Researcher: A lone tyrosine sits among the leucines and alanines of this site on bacterial NADH-quinone oxidoreductase subunit E.

The target sequence is: MKAAPSEEKLLKILEILDRYDRQPSKLIPILQDVQKAYQYLPEDLLAYVAASLEIPAARVYGVATFYSFFALEPKGKHVIRLCDGTACHVKDSIPILNAIRDHLGLHGKQKTTHDMQFTVETVACLGACGLAPVMVVNEQVHGAMTPAKAVDVVKTLEKEETAAMEDM

The starting minibinder, 77 residues long, is: DRYRRRIEVVGMRLFPIAFRKMGGDPKEIARKLRRMERAALRSPSFFREMRRLAEEAESMSASELRRELERMARLAQ

Here is the predicted structure of the unmutated complex.
């Protein structure tokens, strides 16, 4: 995942660093403001912040991984959540997860598509165990999912995004 | 003032590419880039070369990028 940030976002990050006078003691508020502007904190951005503050990169990374409110991975426009808890029978949701990830070209630890349209993640419980296997897309609950049905939901969203982007 | 900011943006585009491709100590990468930024303030032609490097860096191999950064950092002295 190698999305280049916009010039506007880079200018904002530079402004944030200047606002705090690049003080190491301001690391947490710096990261909070940078995350608001950049949406997440990738390792190369954390390394840049560390170099700018003249502190070890390991310290910055440690802070960013310690606090749960820091996002180390991007979130896409459409967030797909699958339940992987005991009540939802993990074995039933794994084929669904794999089918969606394969369709979207997501490999390894990647959760978000390169074009920032989709994020696929798992959660312990969605609170809808009677509808299992459950998939939530943009707060809409989809019960009784199968791999084929889940891919169809994603395809519908992709078609809507393509239609919205085409010159009409 | 706006020229200085444009130089800083180019350095900030180049930093993550250099860090990802070459690895190493981010502090050393940053020092090299800051030297180049100072040279760019004094020389518009140096800035144009630095900007071209930033535009091409993603398509370069790690060895090509290292060599170009070393060359430009040397010129910046």
């Amino acid at each position: 995942m190698k999305a280049a940030p916009s010039e506007e976002k880079l200018l904002k990050i530079l402004e944030i660093l200047d606002r705090y006078d690049r003080q190491p003691s301001k690391l947490i508020p710096i990261l909070q403001d940078v995350q608001k502007a950049y949406q997440y904190l990738p390792e190369d951005l954390l390394a840049y912040v560390a170099a700018s503050l003249e502190i070890p990169a390991a310290r910055v990374y440690g802070v960013a991984t310690f606090y749960s409110f820091f996002a180390l991975e991007p979130k896409g426009k459409h967030v797909i959540r699958l339940c992987d808890g005991t009540a939802c029978h993990v074995k039933d949701s794994i084929p669904i997860l794999n089918a969606i990830r394969d369709h979207l070209g997501l490999h390894g630890k990647q959760k978000t598509t390169h074009d920032m349209q989709f994020t696929v993640e798992t959660v312990a419980c969605l609170g809808a165990c009677g509808l299992a296997p459950v998939m939530v897309v943009n707060e809409q609950v989809h019960g009784a999912m199968t791999p084929a049905k889940a891919v169809d939901v994603v395809k519908t969203l992709e078609k809507e995004e393509t239609a919205a982007m085409e010159d009409m | 003032d706006r020229y200085r900011r444009r130089i800083e943006v180019v350095g900030m585009r180049l930093f993550p590419i250099a860090f990802r491709k070459m690895g190493g100590d981010p502090k050393e990468i940053a020092r090299k880039l800051r030297r180049m930024e100072r040279a760019a303030l004094r020389s518009p032609s140096f800035f144009r070369e630095m900007r071209r490097l930033a535009e091409e860096a993603e398509s370069m191999s790690a060895s090509e990028l290292r060599r170009e950064l070393e060359r430009m950092a040397r010129l910046a002295q």

How do they meet?

Modeller: Every structure and binding outcome here comes from computational prediction rather than measurement. The binder's first helix lies across that tyrosine, the target's Tyr48, and the nearby Leu10, Leu11 and Leu14. At either end, binder arginines form salt bridges with the target's Asp18 and Asp44.

Researcher: What does Met12→Phe do in that first helix?

Modeller: It is predicted to be harmful. The binder's Met12 nestles against the target's Leu10, Ile13, Leu14 and Tyr48, while the phenylalanine design has no reliable placement. A rigid ring may be harder to accommodate than flexible methionine in this starting sequence.

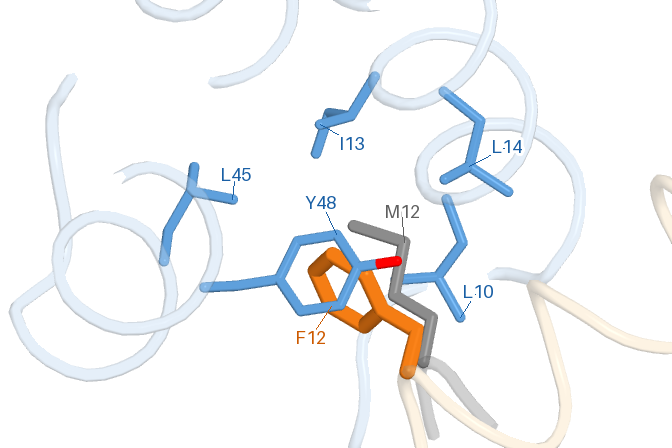
Met12→Phe, with the old side chain gray, the new one orange, and target residues including Leu10 and Tyr48 blue. These views use one predicted model apiece and draw its polar contacts as dashes; some don't hold up in repeat predictions, and the text doesn't count them.

Researcher: And Arg13→His, next door?

Modeller: Predicted affinity decreases relative to the start. Arg13 hydrogen-bonds to the target's Pro5 backbone and rests against its Leu10. With histidine the binding arrangement is uncertain, perhaps because the shorter side chain cannot reach that backbone.

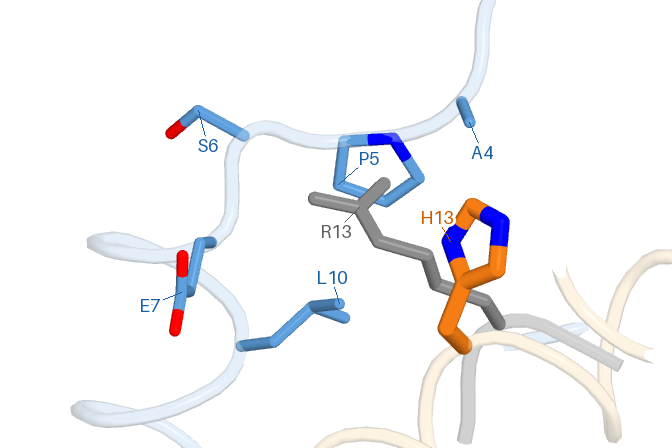
Arg13→His beside the target's Pro5 and Leu10.

Researcher: What about Arg5→Asp, early in the same helix?

Modeller: That is computed to be strongly unfavorable. Arg5 lies along the target's Leu11 and Leu14 and pairs with its Asp18. Aspartate would put one negative charge near another, which may explain why no convincing complex emerges.

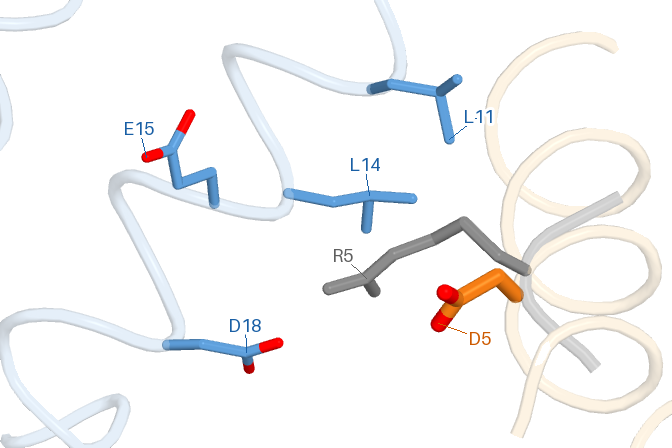
Arg5→Asp with the target's Leu11, Leu14 and Asp18.

Researcher: How does Arg34→His fare in the second helix?

Modeller: Predicted affinity falls. Arg34 only grazes the target's Ala51, yet the histidine design cannot be placed with confidence. So faint a contact doesn't explain the result.

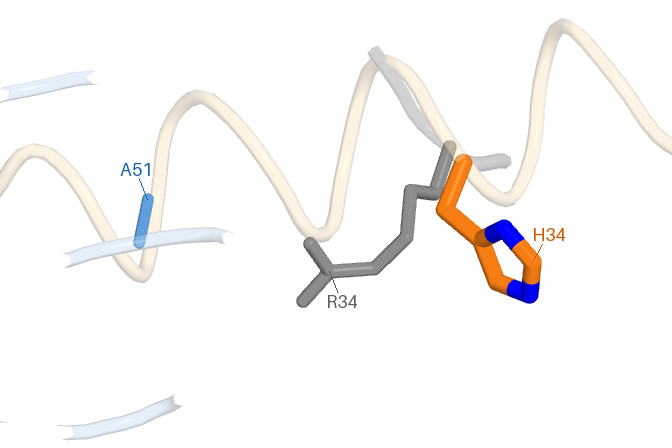
Arg34→His near the target's Ala51.

Researcher: And Arg20→Tyr, in the first helix?

Modeller: This substitution is computed to be unfavorable. Arg20 makes the salt bridge to the target's Asp44, which neutral tyrosine cannot reproduce. That loss plausibly accounts for the uncertain docking.

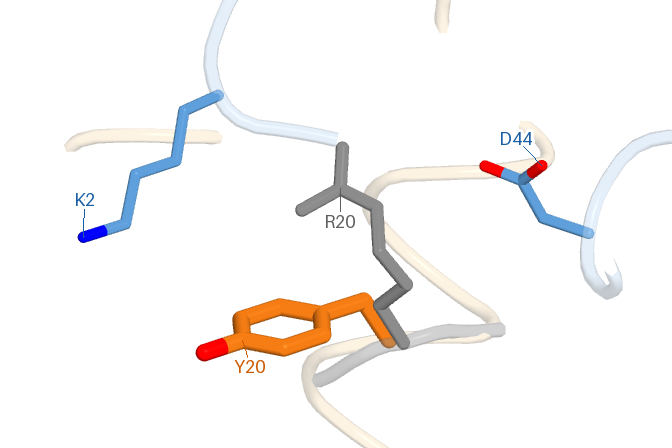
Arg20→Tyr with the target's Lys2 and Asp44.

Researcher: Suppose that helix takes Arg5→Phe, Val9→Ile and Pro16→His together.

Modeller: Predicted affinity decreases sharply. Originally, Arg5 meets the target's Leu11, Leu14 and Asp18, Val9 touches its Leu11, and Pro16 its Asp44. The new design has no dependable pose. Losing the Asp18 charge pair could contribute, but the three effects can't be separated.

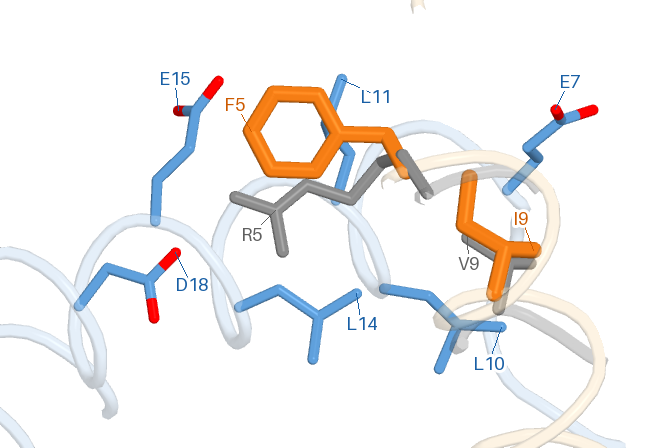
Arg5→Phe and Val9→Ile near the target's Leu11, Leu14 and Asp18.

Researcher: What happens with Glu8→Pro?

Modeller: It is predicted to be harmful. Glu8 merely brushes the target's Leu14, but proline lacks the backbone hydrogen that helical bonding needs. It may distort the first helix, leaving the binder's position unresolved.

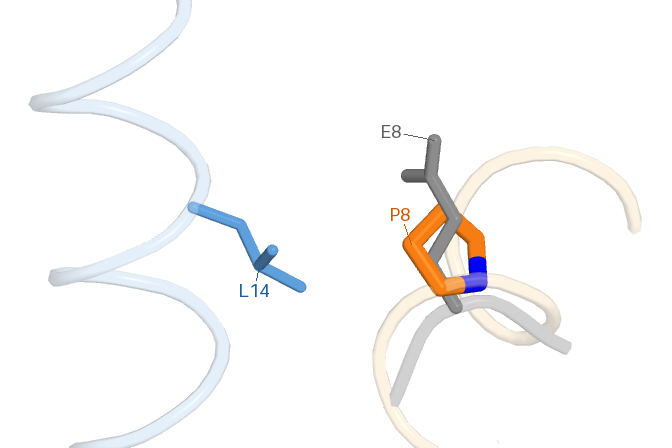
Glu8→Pro beside the target's Leu14.

Researcher: And Lys27→His, in the second helix?

Modeller: Predicted affinity increases greatly, and this design replaces the start as the current lead. Lys27 has no lasting contact with the target. His27 hydrogen-bonds to the backbone of the target's Ala50 and Ile55 and leans on its Ala51. The compact ring, able to donate or accept hydrogen bonds, seems to give the second helix an anchor.

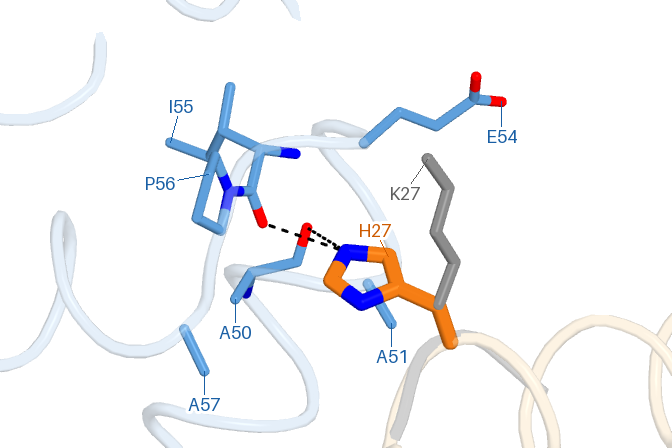
Lys27→His with the target's Ala50, Ala51 and Ile55.

Researcher: Keeping His27, what about Phe19→Leu, Ala30→Val and Glu58→Gln, in the first, second and third helices?

Modeller: Together they are computed to be highly unfavorable. Phe19 covers the target's Glu43, Asp44 and Ala47, whereas leucine hardly reaches Ala47. Val30 settles against the target's Tyr48 and Ala51, where alanine only skims Ala51, and Gln58 loses a faint contact with its Lys2. The binder's Val9 gains the target's Leu10, while the binder's Arg34 approaches the similarly charged target Arg22. Reduced coverage at position 19 is a plausible cause, though it isn't isolated.

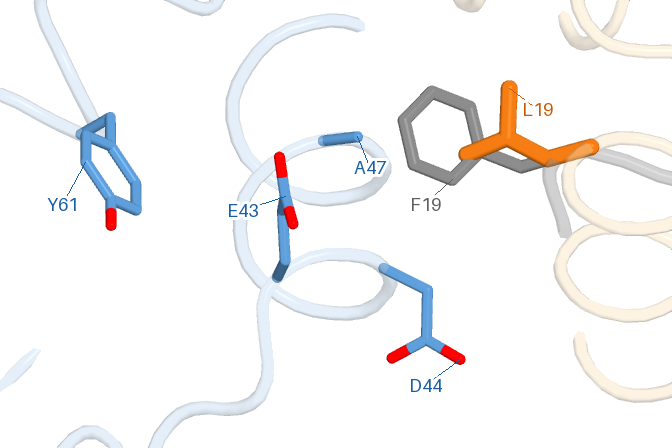
Phe19→Leu beside the target's Glu43, Asp44 and Ala47.

Researcher: What does Phe15→Tyr do to the current lead?

Modeller: It is predicted to be very harmful. Phe15, in the first helix, presses against the target's Ala47 and Tyr48. Tyrosine yields no trustworthy arrangement, suggesting that its hydroxyl lacks room or a hydrogen-bonding partner.

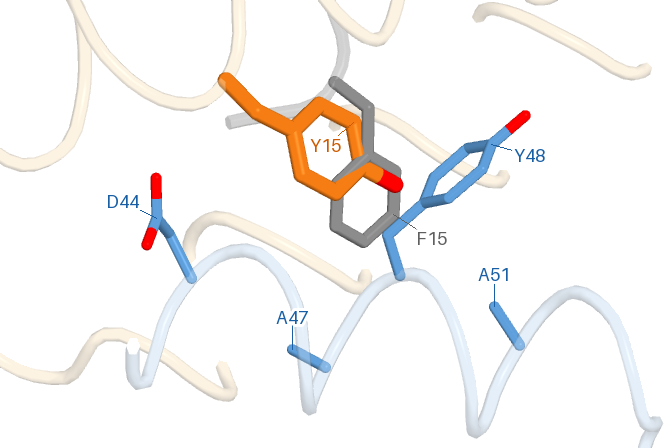
Phe15→Tyr with the target's Ala47 and Tyr48.

Researcher: And Pro26→Gly, in the second helix?

Modeller: Predicted affinity drops steeply. Pro26 sits against the target's Ala47, and with glycine the binder finds no clear position. Glycine removes the ring and loosens the backbone, which might also unsettle the neighboring His27.

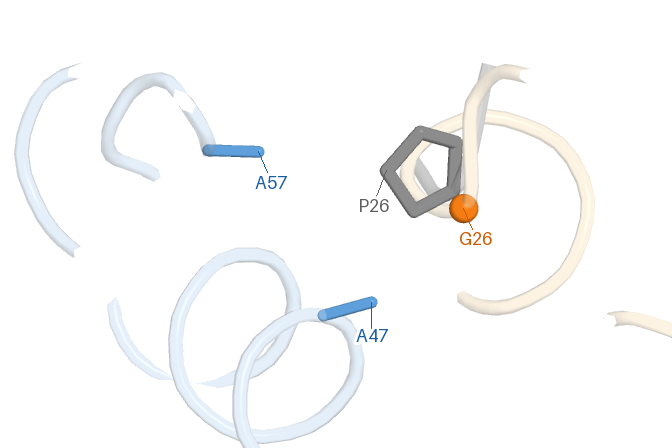
Pro26→Gly near the target's Ala47 and Ala57.

Researcher: What about Met12→Phe with His27 present?

Modeller: Here it is predicted to be helpful, and it joins the current lead. Phe12 keeps methionine's contacts with the target's Leu10, Ile13, Leu14 and Tyr48 and adds Met1 and Leu45. The binder's Arg20 now also lies against the target's Asp44, and His27 shifts its packing from the target's Ala51 to Glu54. Since the same substitution is unfavorable with Lys27, the His27 anchor may hold the binder where a larger ring can fill this hydrophobic patch.

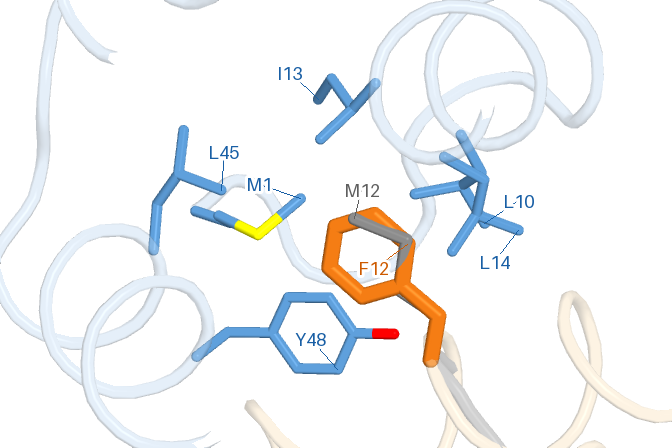
Met12→Phe among the target's Met1, Leu10, Ile13, Leu14, Leu45 and Tyr48.

Researcher: And Phe15→Tyr with Phe12 present?

Modeller: It is again computed to be strongly unfavorable. Phenylalanine's fit against the target's Ala47 and Tyr48 gives way to an ill-defined complex. In both backgrounds, this spot appears to prefer a wholly nonpolar ring.

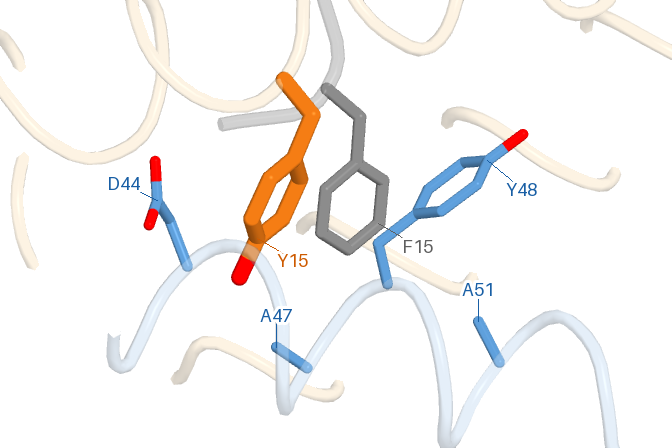
Phe15→Tyr beside the target's Asp44, Ala47, Tyr48 and Ala51.

Researcher: How about Pro16→Leu and Phe19→His in the first helix, with Ala30→Met in the second?

Modeller: Predicted affinity increases, so all three enter the current lead. Leu16 retains proline's contacts with the target's Met1 and Asp44 and adds Pro5 and Leu45. His19 gives up the target's Glu43 but stays on Ala47 and hydrogen-bonds to Asp44. Met30 extends over the target's Tyr48 and Ala51, well beyond alanine's reach.

Elsewhere, the binder's Phe15 and His27 gain the target's Ala51. Phe12 loses the target's Met1, Arg20 loses its packing and salt bridge with Asp44, and Arg34 nears the target's Arg22. Fuller packing and a new partner for Asp44 may outweigh those costs, but no single substitution can take the credit.

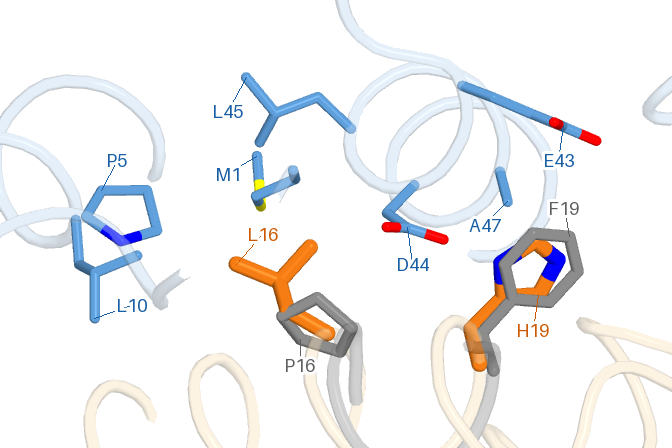
Pro16→Leu and Phe19→His with the target's Pro5, Asp44, Leu45 and Ala47.

Researcher: What follows from Phe12→Tyr, Leu16→Val and His27→Pro?

Modeller: The combination is predicted to be very harmful. Tyr12 keeps the target's Leu10, Leu45 and Tyr48 and gains Pro5, but loses Ile13 and Leu14. Of leucine's partners, Val16 retains only Asp44. Pro27 holds none of histidine's contacts with the target's Ala51, Glu54 and Ile55. The binder's Glu8 gains the target's Leu14, but Arg13 releases the target's Pro5 and Leu10. Both helices seem to lose grip, though the blame can't be divided.

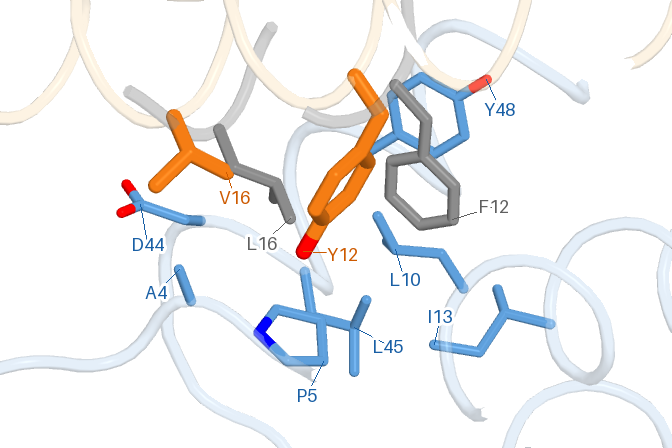
Phe12→Tyr and Leu16→Val near the target's Pro5, Leu10, Asp44 and Tyr48.

Researcher: Which design is best overall?

Modeller: The one carrying Met12→Phe, Pro16→Leu, Phe19→His, Lys27→His and Ala30→Met. Its predicted affinity is far above the start's, and its interface is modelled with confidence.

Its sequence is: DRYRRRIEVVGFRLFLIAHRKMGGDPHEIMRKLRRMERAALRSPSFFREMRRLAEEAESMSASELRRELERMARLAQ

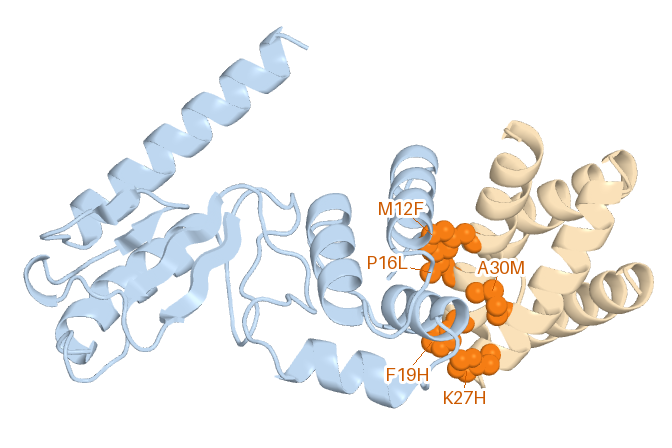
The whole final complex, with the target pale blue, the binder pale orange and side chains that differ from the start as orange spheres.

Researcher: What does this target want from a binder?

Modeller: The predictions favor a nonpolar center, with the binder's Val9, Phe12, Phe15, Leu16 and Met30 covering the target's leucines and Tyr48. Around it they favor polar anchors: Arg5 paired with the target's Asp18, Arg13 reaching its Pro5 backbone, a partner such as His19 for its Asp44, and especially His27 at its Ile55 backbone. Phe12 is favored only with His27 present, and Leu16, His19 and Met30 are supported only as a group.

They disfavor a negative charge at binder position 5, a ring hydroxyl at 15, proline at 8 and glycine at 26. In the starting background, they also prefer arginine to histidine at 13 and 34, and to tyrosine at 20.